# Side-chain substitutions in a minibinder against a Fido domain

The target is a Fido domain-containing protein from Methanosarcinales, and the sequence used may represent a single domain of it. The binding site is largely helical, with adjoining loops, and mixes nonpolar side chains with charged and polar ones. The binder is a helical minibinder of 92 residues. All structures and binding outcomes described here are computed predictions, and none comes from an assay.

Target sequence: MDGLIREVAESRMQPIVTAAFLHHRFVEIHPFTDGNGRVARLLANLYLIANDYPPVVIRTEDRGKYYKCLRSADAGDPVPFAGFIVKSVDESLTLYISIFGGADELVPLKKLVKWVPYSQEYLSLLARRGALDAVKIGSVWHSSRRAVERYVERLRG

Starting design: HLTKKEKKRRKKIEKLMRLIARVAKKQMELIRLLAPKFTPKDKEFVKKILYNIIRTLQNMVDFGGDDVERYKELIEEAKDLLRDLGFDPVVN

Predicted starting complex, target first:
């Protein structure tokens, strides 16, 4: 591995790249009998959320590339896997720019509870899980009235 | 002086840097879309994001490659956004 990748990892690596490396290191350590990949994905998403990035979901059509990138990391080349995670975040940001580029006002979740039958705590859970179109600014999740109303509409069918 | 193996690694890193630059551009686009509604607390948080973007892009400029001028343009964009939010664009 090149010195630049190590230097980035050691000094102040970009958080998305850090999430990818943490994910791979967990899978490589293999601390559990079963479910190591699932736990690694959860930890990477928790790290992304803690650093104010949206969580990523690996689509069924992307599973082959996901595992191919992990095998390259196992063989000592983690760059393709970092790229896979960065691209997944890029796609999530594209979605949020499309959603929030419209007329809807972005407000803290506490101001949205009057439009839906949910608590602020539940809206926060939905935002953390990527089920609600939301963005974390500082320590506070923000979304729009339209986004929460769309979520409620989806459930009612 | 670079070996064939080192040239291949360098090309993979440059591809990763282009993806990171694309993410940085989208982060700034989202910040600009949301900026009219920022509280002072939001501005302080976004300041930290923009400083990280500048630091990351500067490391990528220092690495070199075909896209250095694009990374410099993005650094200037991030600095302009910091100024628009009322902050000093100098990063320590």
């Amino acid at each position: 591995m090149d010195g630049l990748i190590r230097e980035v990892a050691e000094s102040r690596m970009q958080p998305i790249v850090t999430a990818a490396f943490l994910h791979h290191r967990f899978v490589e350590i293999h601390p559990f009998t079963d479910g190591n990949g699932r736990v690694a994905r959860l930890l990477a998403n928790l790290y992304l959320i803690a650093n104010d990035y949206p969580p990523v979901v690996i689509r069924t059509e992307d599973r082959g590339k996901y595992y191919k990138c992990l095998r390259s990391a196992d063989a000592g080349d983690p760059v393709p896997f970092a790229g896979f995670i960065v691209k997944s975040v890029d796609e999530s940001l594209t979605l949020y720019i499309s959603i929030f580029g419209g007329a809807d006002e972005l407000v803290p979740l506490k101001k949205l509870v009057k439009w839906v039958p949910y608590s602020q705590e539940y809206l926060s859970l939905l935002a953390r899980r990527g089920a609600l179109d939301a963005v974390k600014i500082g320590s506070v999740w923000h979304s729009s009235r339209r986004a929460v109303e769309r979520y409620v509409e989806r459930l009612r069918g | 002086h670079l070996t064939k193996k080192e040239k291949k690694r360098r090309k993979k890193i440059e591809k990763l840097m282009r993806l990171i630059a694309r993410v940085a551009k989208k982060q700034m686009e989202l910040i600009r879309l949301l900026a009219p509604k920022f509280t002072p607390k939001d501005k302080e948080f976004v300041k930290k994001i923009l400083y990280n973007i500048i630091r990351t892009l500067q490391n990528m400029v220092d690495f070199g490659g075909d896209d250095v001028e694009r990374y410099k343009e993005l650094i200037e964009e991030a600095k302009d956004l910091l100024r628009d939010l009322g902050f000093d664009p100098v990063v320590n």

Initially, the binder's first helix supplies most of the interface, running from target Asp77 and Val79 past Val86 and Asp90 to Ile97. Each variant is made from, and compared with, the working design, meaning the best design so far.

## 1. p.Leu16Phe and p.Arg22His

Under the variant combining p.Leu16Phe and p.Arg22His, interaction with the target is predicted to be disfavoured. In the binder's first helix, Leu16 rests against target Val79 and Ala82, while Arg22 forms a salt bridge with target Asp90. The variant has no reliable bound arrangement. Phenylalanine adds bulk, and histidine is shorter than arginine and usually uncharged, so either could be responsible. Neither is kept.

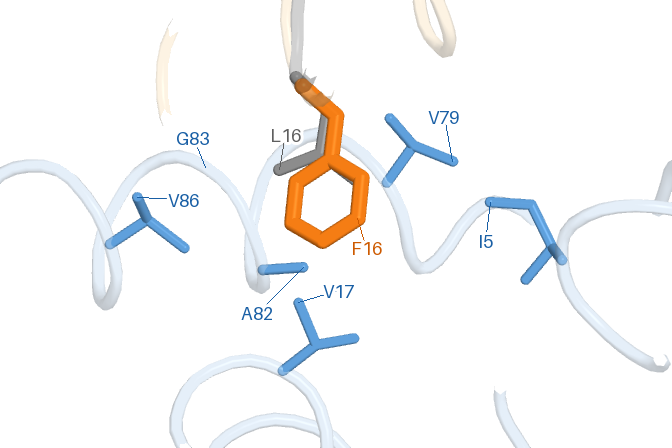
p.Leu16Phe overlaid on the earlier pose near target Val79, Ala82 and Val86, with the old side chain in gray, the new one in orange and target residues in blue. These views use one predicted model apiece and draw its polar contacts as dashes; a bond that most other predictions lack is treated as absent in the text.

## 2. p.Lys48Arg

The p.Lys48Arg variant's predicted grip on the target is tighter than before. Lys48, in the binder's second helix, has no stable partner, whereas arginine forms a salt bridge with target Asp52. Its broad guanidinium group probably meets the carboxylate more readily than the lysine amine does. Binder Lys12 also gains contact with target Val79. The substitution enters the working design.

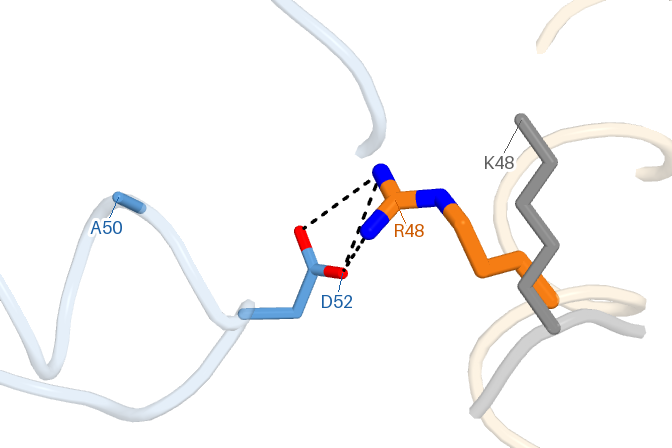
p.Lys48Arg beside target Ala50 and Asp52.

## 3. p.Leu16Phe

Our model suggests that p.Leu16Phe alone greatly hinders recognition of the target. Binder Leu16 now lies against target Val79, Ala82 and Val86, and with phenylalanine the complex cannot be placed with confidence. This nonpolar patch appears to accommodate a branched aliphatic chain better than a rigid ring. Leucine stays.

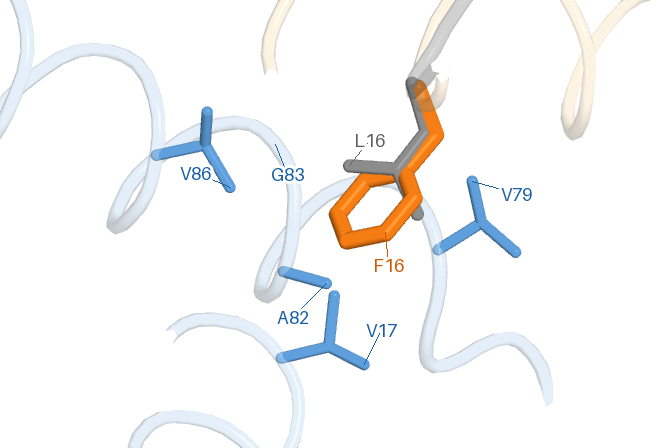
p.Leu16Phe overlaid on the earlier pose near target Val79, Ala82 and Val86.

## 4. p.Arg9Gln and p.Glu29Met

For the binder carrying p.Arg9Gln and p.Glu29Met, the computed association is favoured over that of the working design. Both positions lie in the first helix. Arg9 has no lasting contact, and glutamine only grazes target Val79. Glu29 touches target Ile97; methionine keeps this contact and extends to Asp133, Ala134 and Val135.

The binder shifts, its Val23 leaves target Tyr53, and its Lys25 gains a salt bridge with target Asp133 and a hydrogen bond to the Gly130 backbone. A flexible, uncharged side chain plausibly suits this partly nonpolar, partly acidic surface better than glutamate, but the two substitutions cannot be credited separately. Both are carried forward.

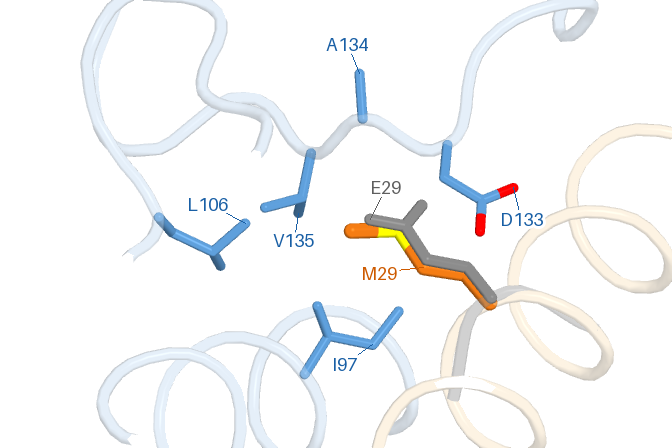
p.Glu29Met near target Ile97, Asp133, Ala134 and Val135, with the old binder overlaid on the new pose.

## 5. p.Ile49Ala

Introduced into this binder, p.Ile49Ala is predicted to be a roughly neutral change for binding. Ile49, in the second helix, leans on target Asp52, and alanine gives up that contact. As the binder moves, its Leu19 and Gln27 lose target Gly83 and Tyr53, while its Arg32 draws away from the like-charged target Arg154. These changes may offset each other, or each may matter little. The working design retains isoleucine.

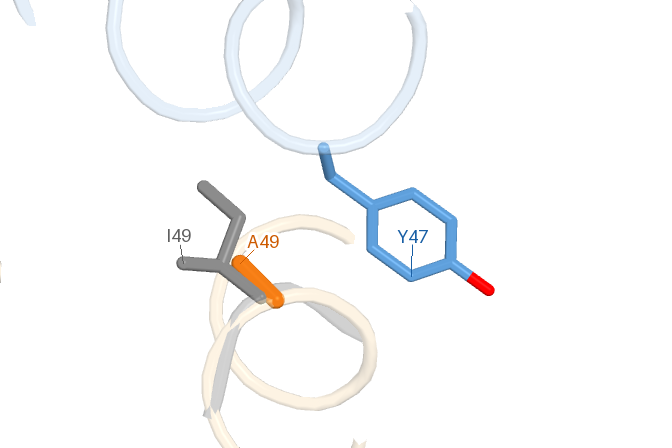
p.Ile49Ala with target Tyr47, the old binder overlaid on the new pose.

## 6. p.Lys26Ala

Under the p.Lys26Ala variant, interaction with the target is expected to be strongly disfavoured. Lys26, in the binder's first helix, lies along target Leu93 and Ile97, forms a salt bridge with Asp90 and donates a hydrogen bond to Thr94. Alanine offers neither the long hydrocarbon stem nor the charged tip, and no dependable pose remains. Lysine appears to anchor this region and is retained.

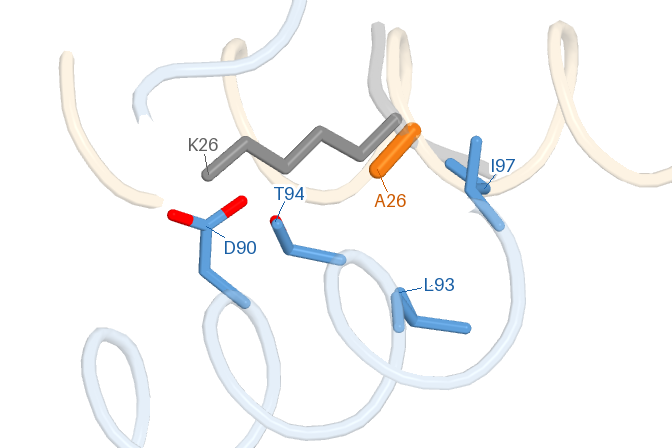
p.Lys26Ala among target Asp90, Leu93, Thr94 and Ile97.

## 7. p.Leu30Val

The p.Leu30Val variant's modelled grip on the target is far looser than before. Binder Leu30, one helical turn beyond Lys26, nestles against target Tyr96 and Ile97. With valine, the binder's placement becomes uncertain. Valine is also nonpolar, but its shorter reach and weaker preference for helices may both count against it. It is not adopted.

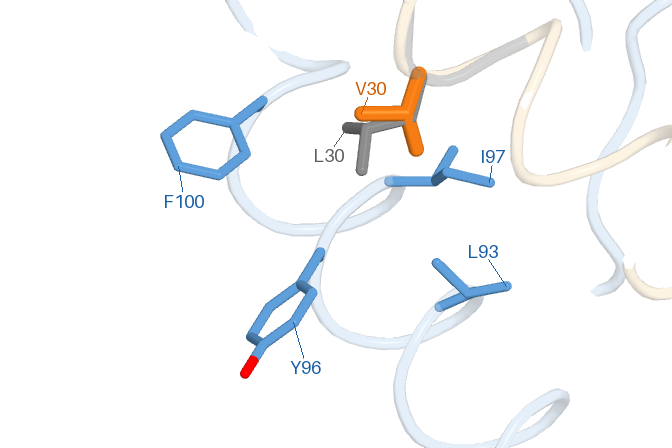
p.Leu30Val overlaid on the earlier pose near target Tyr96, Ile97 and Phe100.

## 8. p.Lys25Phe and p.Leu30Pro

Our model suggests that p.Lys25Phe and p.Leu30Pro together severely hinder recognition of the target. Binder Lys25 engages target Asp133 and the Gly130 backbone, and binder Leu30 meets target Tyr96 and Ile97. The variant yields no trustworthy pose. Phenylalanine cannot reproduce lysine's polar bonds, and proline tends to disrupt a helix, although the share of each is unknown. Both are discarded.

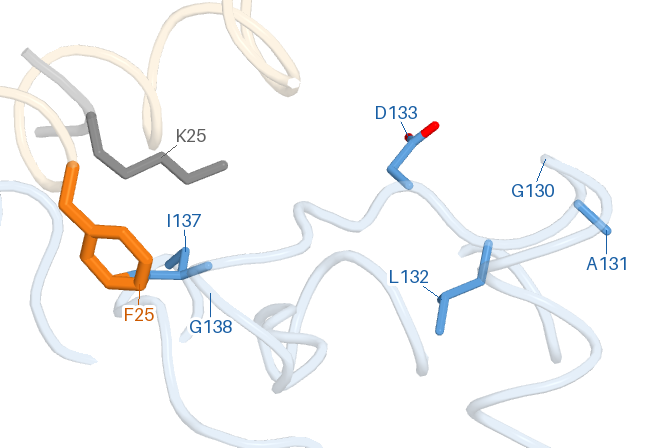
p.Lys25Phe near target Gly130, Ala131, Leu132 and Asp133.

## 9. p.Arg32Asp

For the binder carrying p.Arg32Asp, the predicted association is disfavoured relative to the working design. Arg32, late in the first helix, forms a salt bridge with target Asp133 but also sits near the positive Arg150 and Arg154. Aspartate removes that like-charge proximity yet finds no stable partner, and binder Lys25 loses its bonds to target Gly130 and Asp133. Holding this acidic loop seems to matter more than relieving the repulsion, so arginine remains.

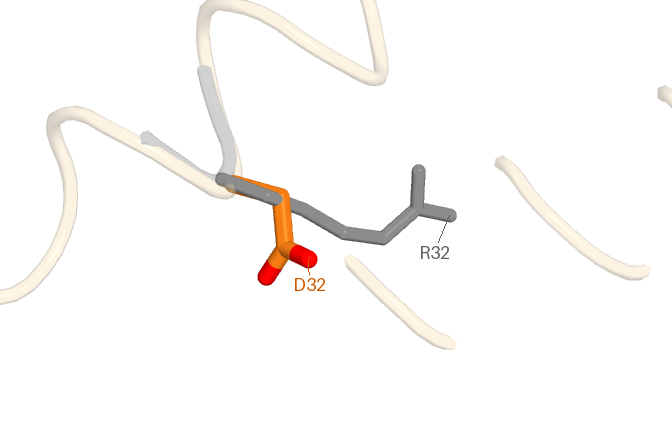
p.Arg32Asp with the old binder overlaid on the new pose and no target residue close enough to draw.

## 10. p.Met60Leu

Introduced into this binder, p.Met60Leu is a predicted improvement for binding. Neither side chain at this position in the second helix touches the target consistently, so the contacts do not explain the result. An effect on the binder's own packing is possible. Leucine joins the working design.

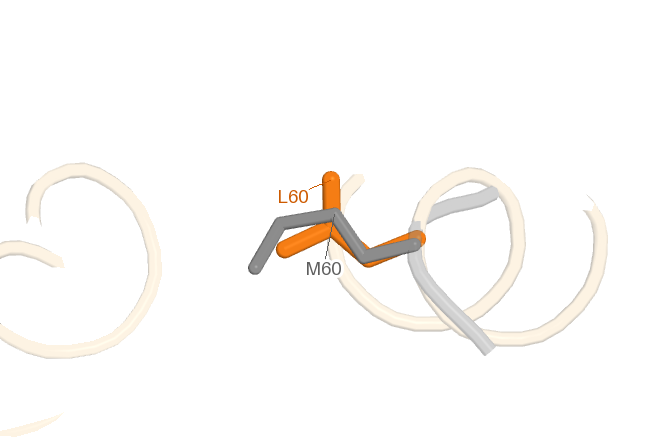
p.Met60Leu, with no target residue close enough to draw.

## 11. p.Leu16Lys

Under the p.Leu16Lys variant, interaction with the target is computed to be heavily disfavoured. Binder Leu16 covers target Val79, Ala82 and Val86, whereas the lysine variant has no convincing pose. Placing a charge against this nonpolar patch is probably costly. Taken with the phenylalanine result, this suggests that both shape and hydrophobicity matter, and leucine is kept.

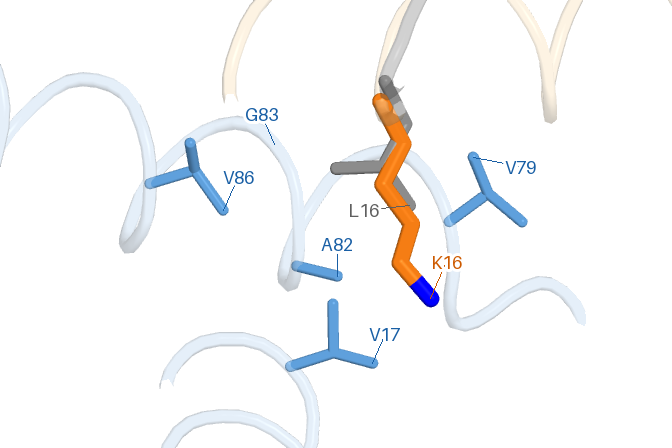
p.Leu16Lys overlaid on the earlier pose near target Val79, Ala82 and Val86.

## 12. p.Gln27Asn

The p.Gln27Asn variant's predicted grip on the target is much looser than before. Gln27, in the binder's first helix, touches target Tyr53; asparagine, one methylene shorter, meets Leu93 instead. The binder repositions and gains contacts with target Val86, Lys87 and Gly130, but its Leu16, Arg22 and Val23 lose target Val86, Asp90 and Ile16, respectively. Reaching Tyr53 may help keep the helix seated. The substitution is set aside.

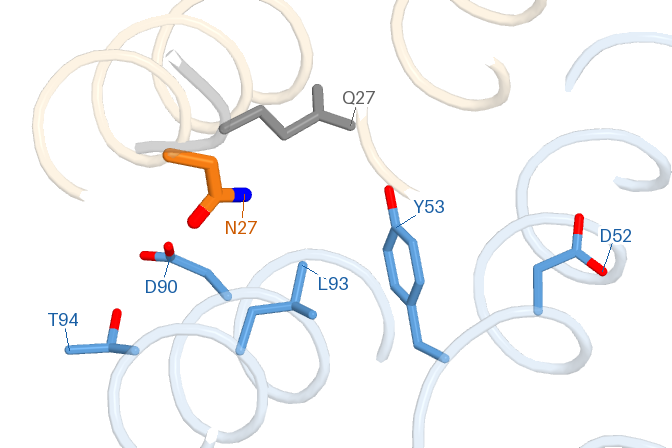
p.Gln27Asn near target Asp52, Tyr53 and Leu93.

## 13. p.Gln27Arg

Our model suggests that p.Gln27Arg enhances recognition of the target. Where binder Gln27 simply touches target Tyr53, arginine lies against both Tyr53 and Leu93 and makes hydrogen bonds to Tyr53 and the Asp52 backbone. Binder Val23 also regains target Tyr53. Together with the asparagine result, this points to a need for a long side chain, ideally ending in hydrogen-bond donors. Arginine is carried forward.

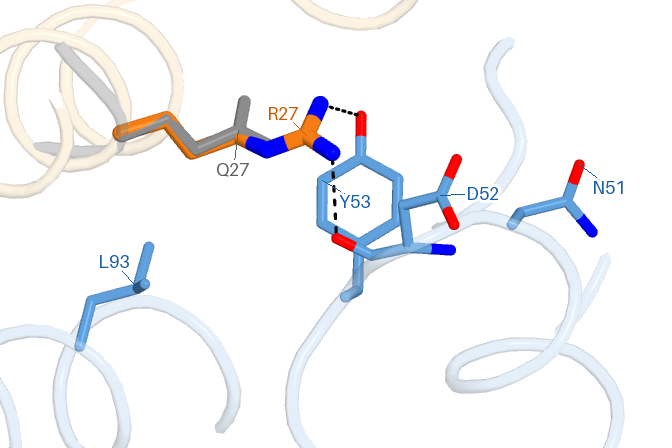
p.Gln27Arg near target Asn51, Asp52, Tyr53 and Leu93.

## 14. p.Leu30Phe

For the binder carrying p.Leu30Phe, the modelled association is strongly disfavoured relative to the working design. Binder Leu30 contacts target Tyr96 and Ile97, but phenylalanine keeps only Ile97. Despite new contacts with target Asp133 and the Asp90 backbone, binder Leu16 loses target Val86, and binder Val23 loses target Tyr53 and Val89. The ring may disturb packing further along the helix. Since the smaller valine also fares poorly, the fit seems specific to leucine's shape, and leucine stays.

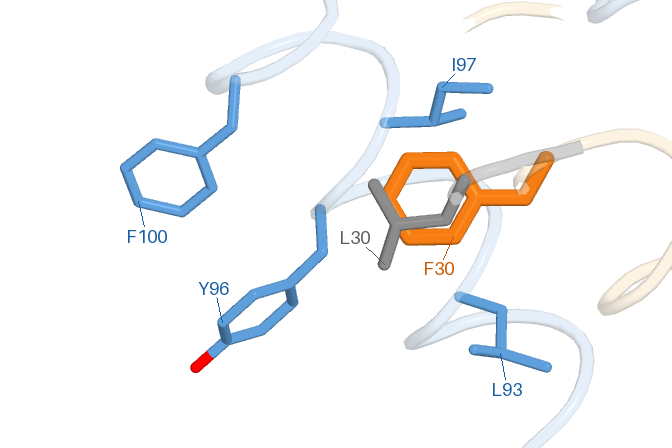
p.Leu30Phe near target Leu93, Tyr96, Ile97 and Phe100.

## 15. p.Thr56Ser

Introduced into this binder, p.Thr56Ser is expected to be an improvement for binding. Thr56, in the second helix, rests against target Gln14, whereas serine hydrogen-bonds to it through both side chain and backbone. Binder Asn59 gains a hydrogen bond to target Gln14 and contact with Met13, and binder Ile13 reaches target Met1. Losing the methyl group may allow a closer approach to the loop while preserving the hydroxyl. Serine enters the working design.

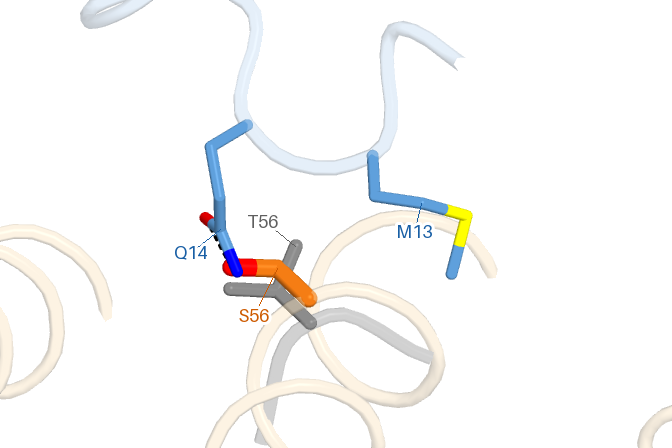
p.Thr56Ser beside target Met13 and Gln14.

## 16. p.Ile49His

Under the p.Ile49His variant, interaction with the target is predicted to be greatly disfavoured. Histidine preserves binder Ile49's contact with target Asp52 and adds a hydrogen bond. However, binder Gln9 and Ile13 lose target Met1, and binder Asn59 loses target Met13. Because alanine is tolerated here in an earlier design, the cost probably comes from accommodating the polar ring, with the local bond failing to offset distant losses. Isoleucine is retained.

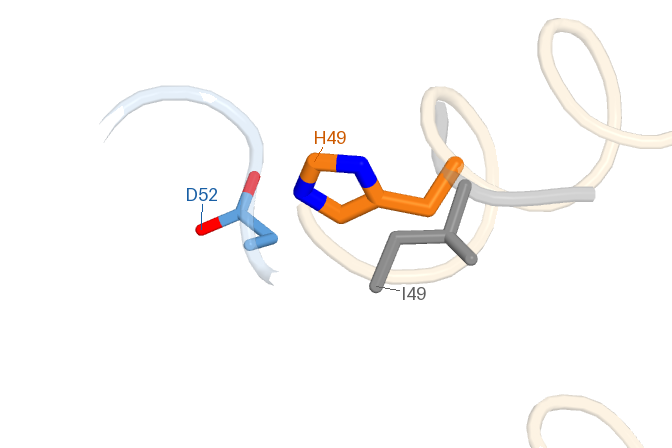
p.Ile49His beside target Asp52.

## 17. p.Leu30Arg

The p.Leu30Arg variant's computed grip on the target is far looser than before. Binder Leu30 now sits against target Tyr96, Ile97 and Phe100, and with arginine no credible pose emerges. A long, charged side chain seems poorly matched to a hydrophobic surface that also disfavours valine and phenylalanine. The working design is unchanged.

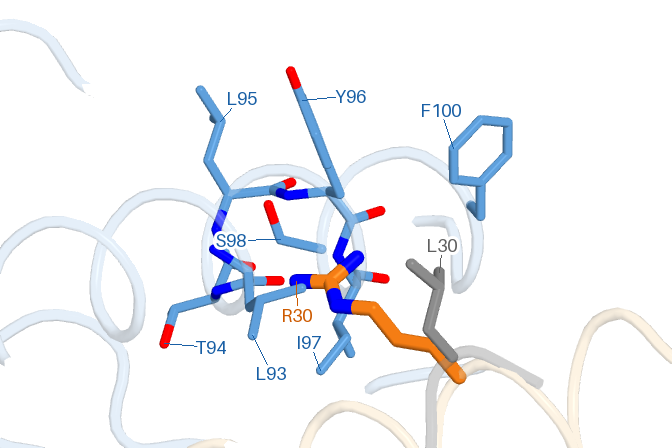
p.Leu30Arg overlaid on the earlier pose near target Tyr96, Ile97 and Phe100.

## What the target asks of a binder

The best design overall is variant 15, which carries p.Arg9Gln, p.Gln27Arg, p.Glu29Met, p.Lys48Arg, p.Thr56Ser and p.Met60Leu. Its predicted binding is far better than that of the starting design, and its interface is modelled with confidence.

Final design: HLTKKEKKQRKKIEKLMRLIARVAKKRMMLIRLLAPKFTPKDKEFVKRILYNIIRSLQNLVDFGGDDVERYKELIEEAKDLLRDLGFDPVVN

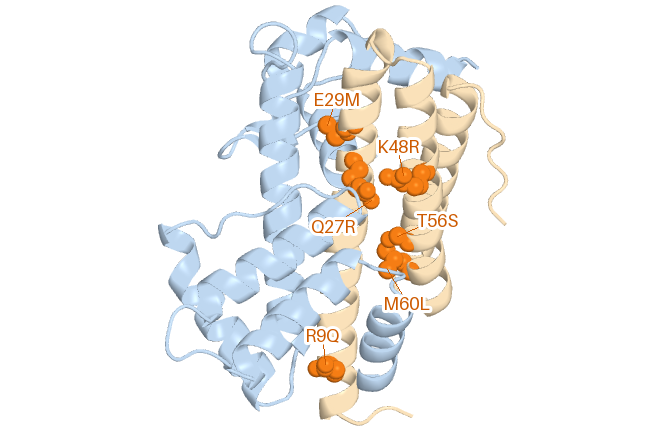
The final complex, with the target in pale blue, the binder in pale orange and side chains that differ from the start as orange spheres.

The predictions favour a first helix held by closely fitted aliphatic side chains: binder Leu16 on target Val79, Ala82 and Val86, and binder Leu30 on target Tyr96, Ile97 and Phe100. Between them, long basic residues combine packing with polar bonds, binder Lys26 at target Asp90 and Thr94, and binder Arg27 at target Asp52 and Tyr53. Binder Lys25 and Arg32 supply positive charge to target Asp133, with the nonpolar binder Met29 alongside, although Lys25 and Met29 are tested only in paired substitutions.

On the binder's second helix, the predictions favour arginine at position 48 for target Asp52, a small hydroxyl side chain at 56 for target Gln14 and, for reasons the contacts leave open, leucine at 60. They argue against aromatic or positively charged replacements at binder positions 16 and 30, shorter side chains at 26, 27 and 30, aspartate at 32 and histidine at 49. Throughout, a new local bond appears most useful when the rest of the interface stays in place.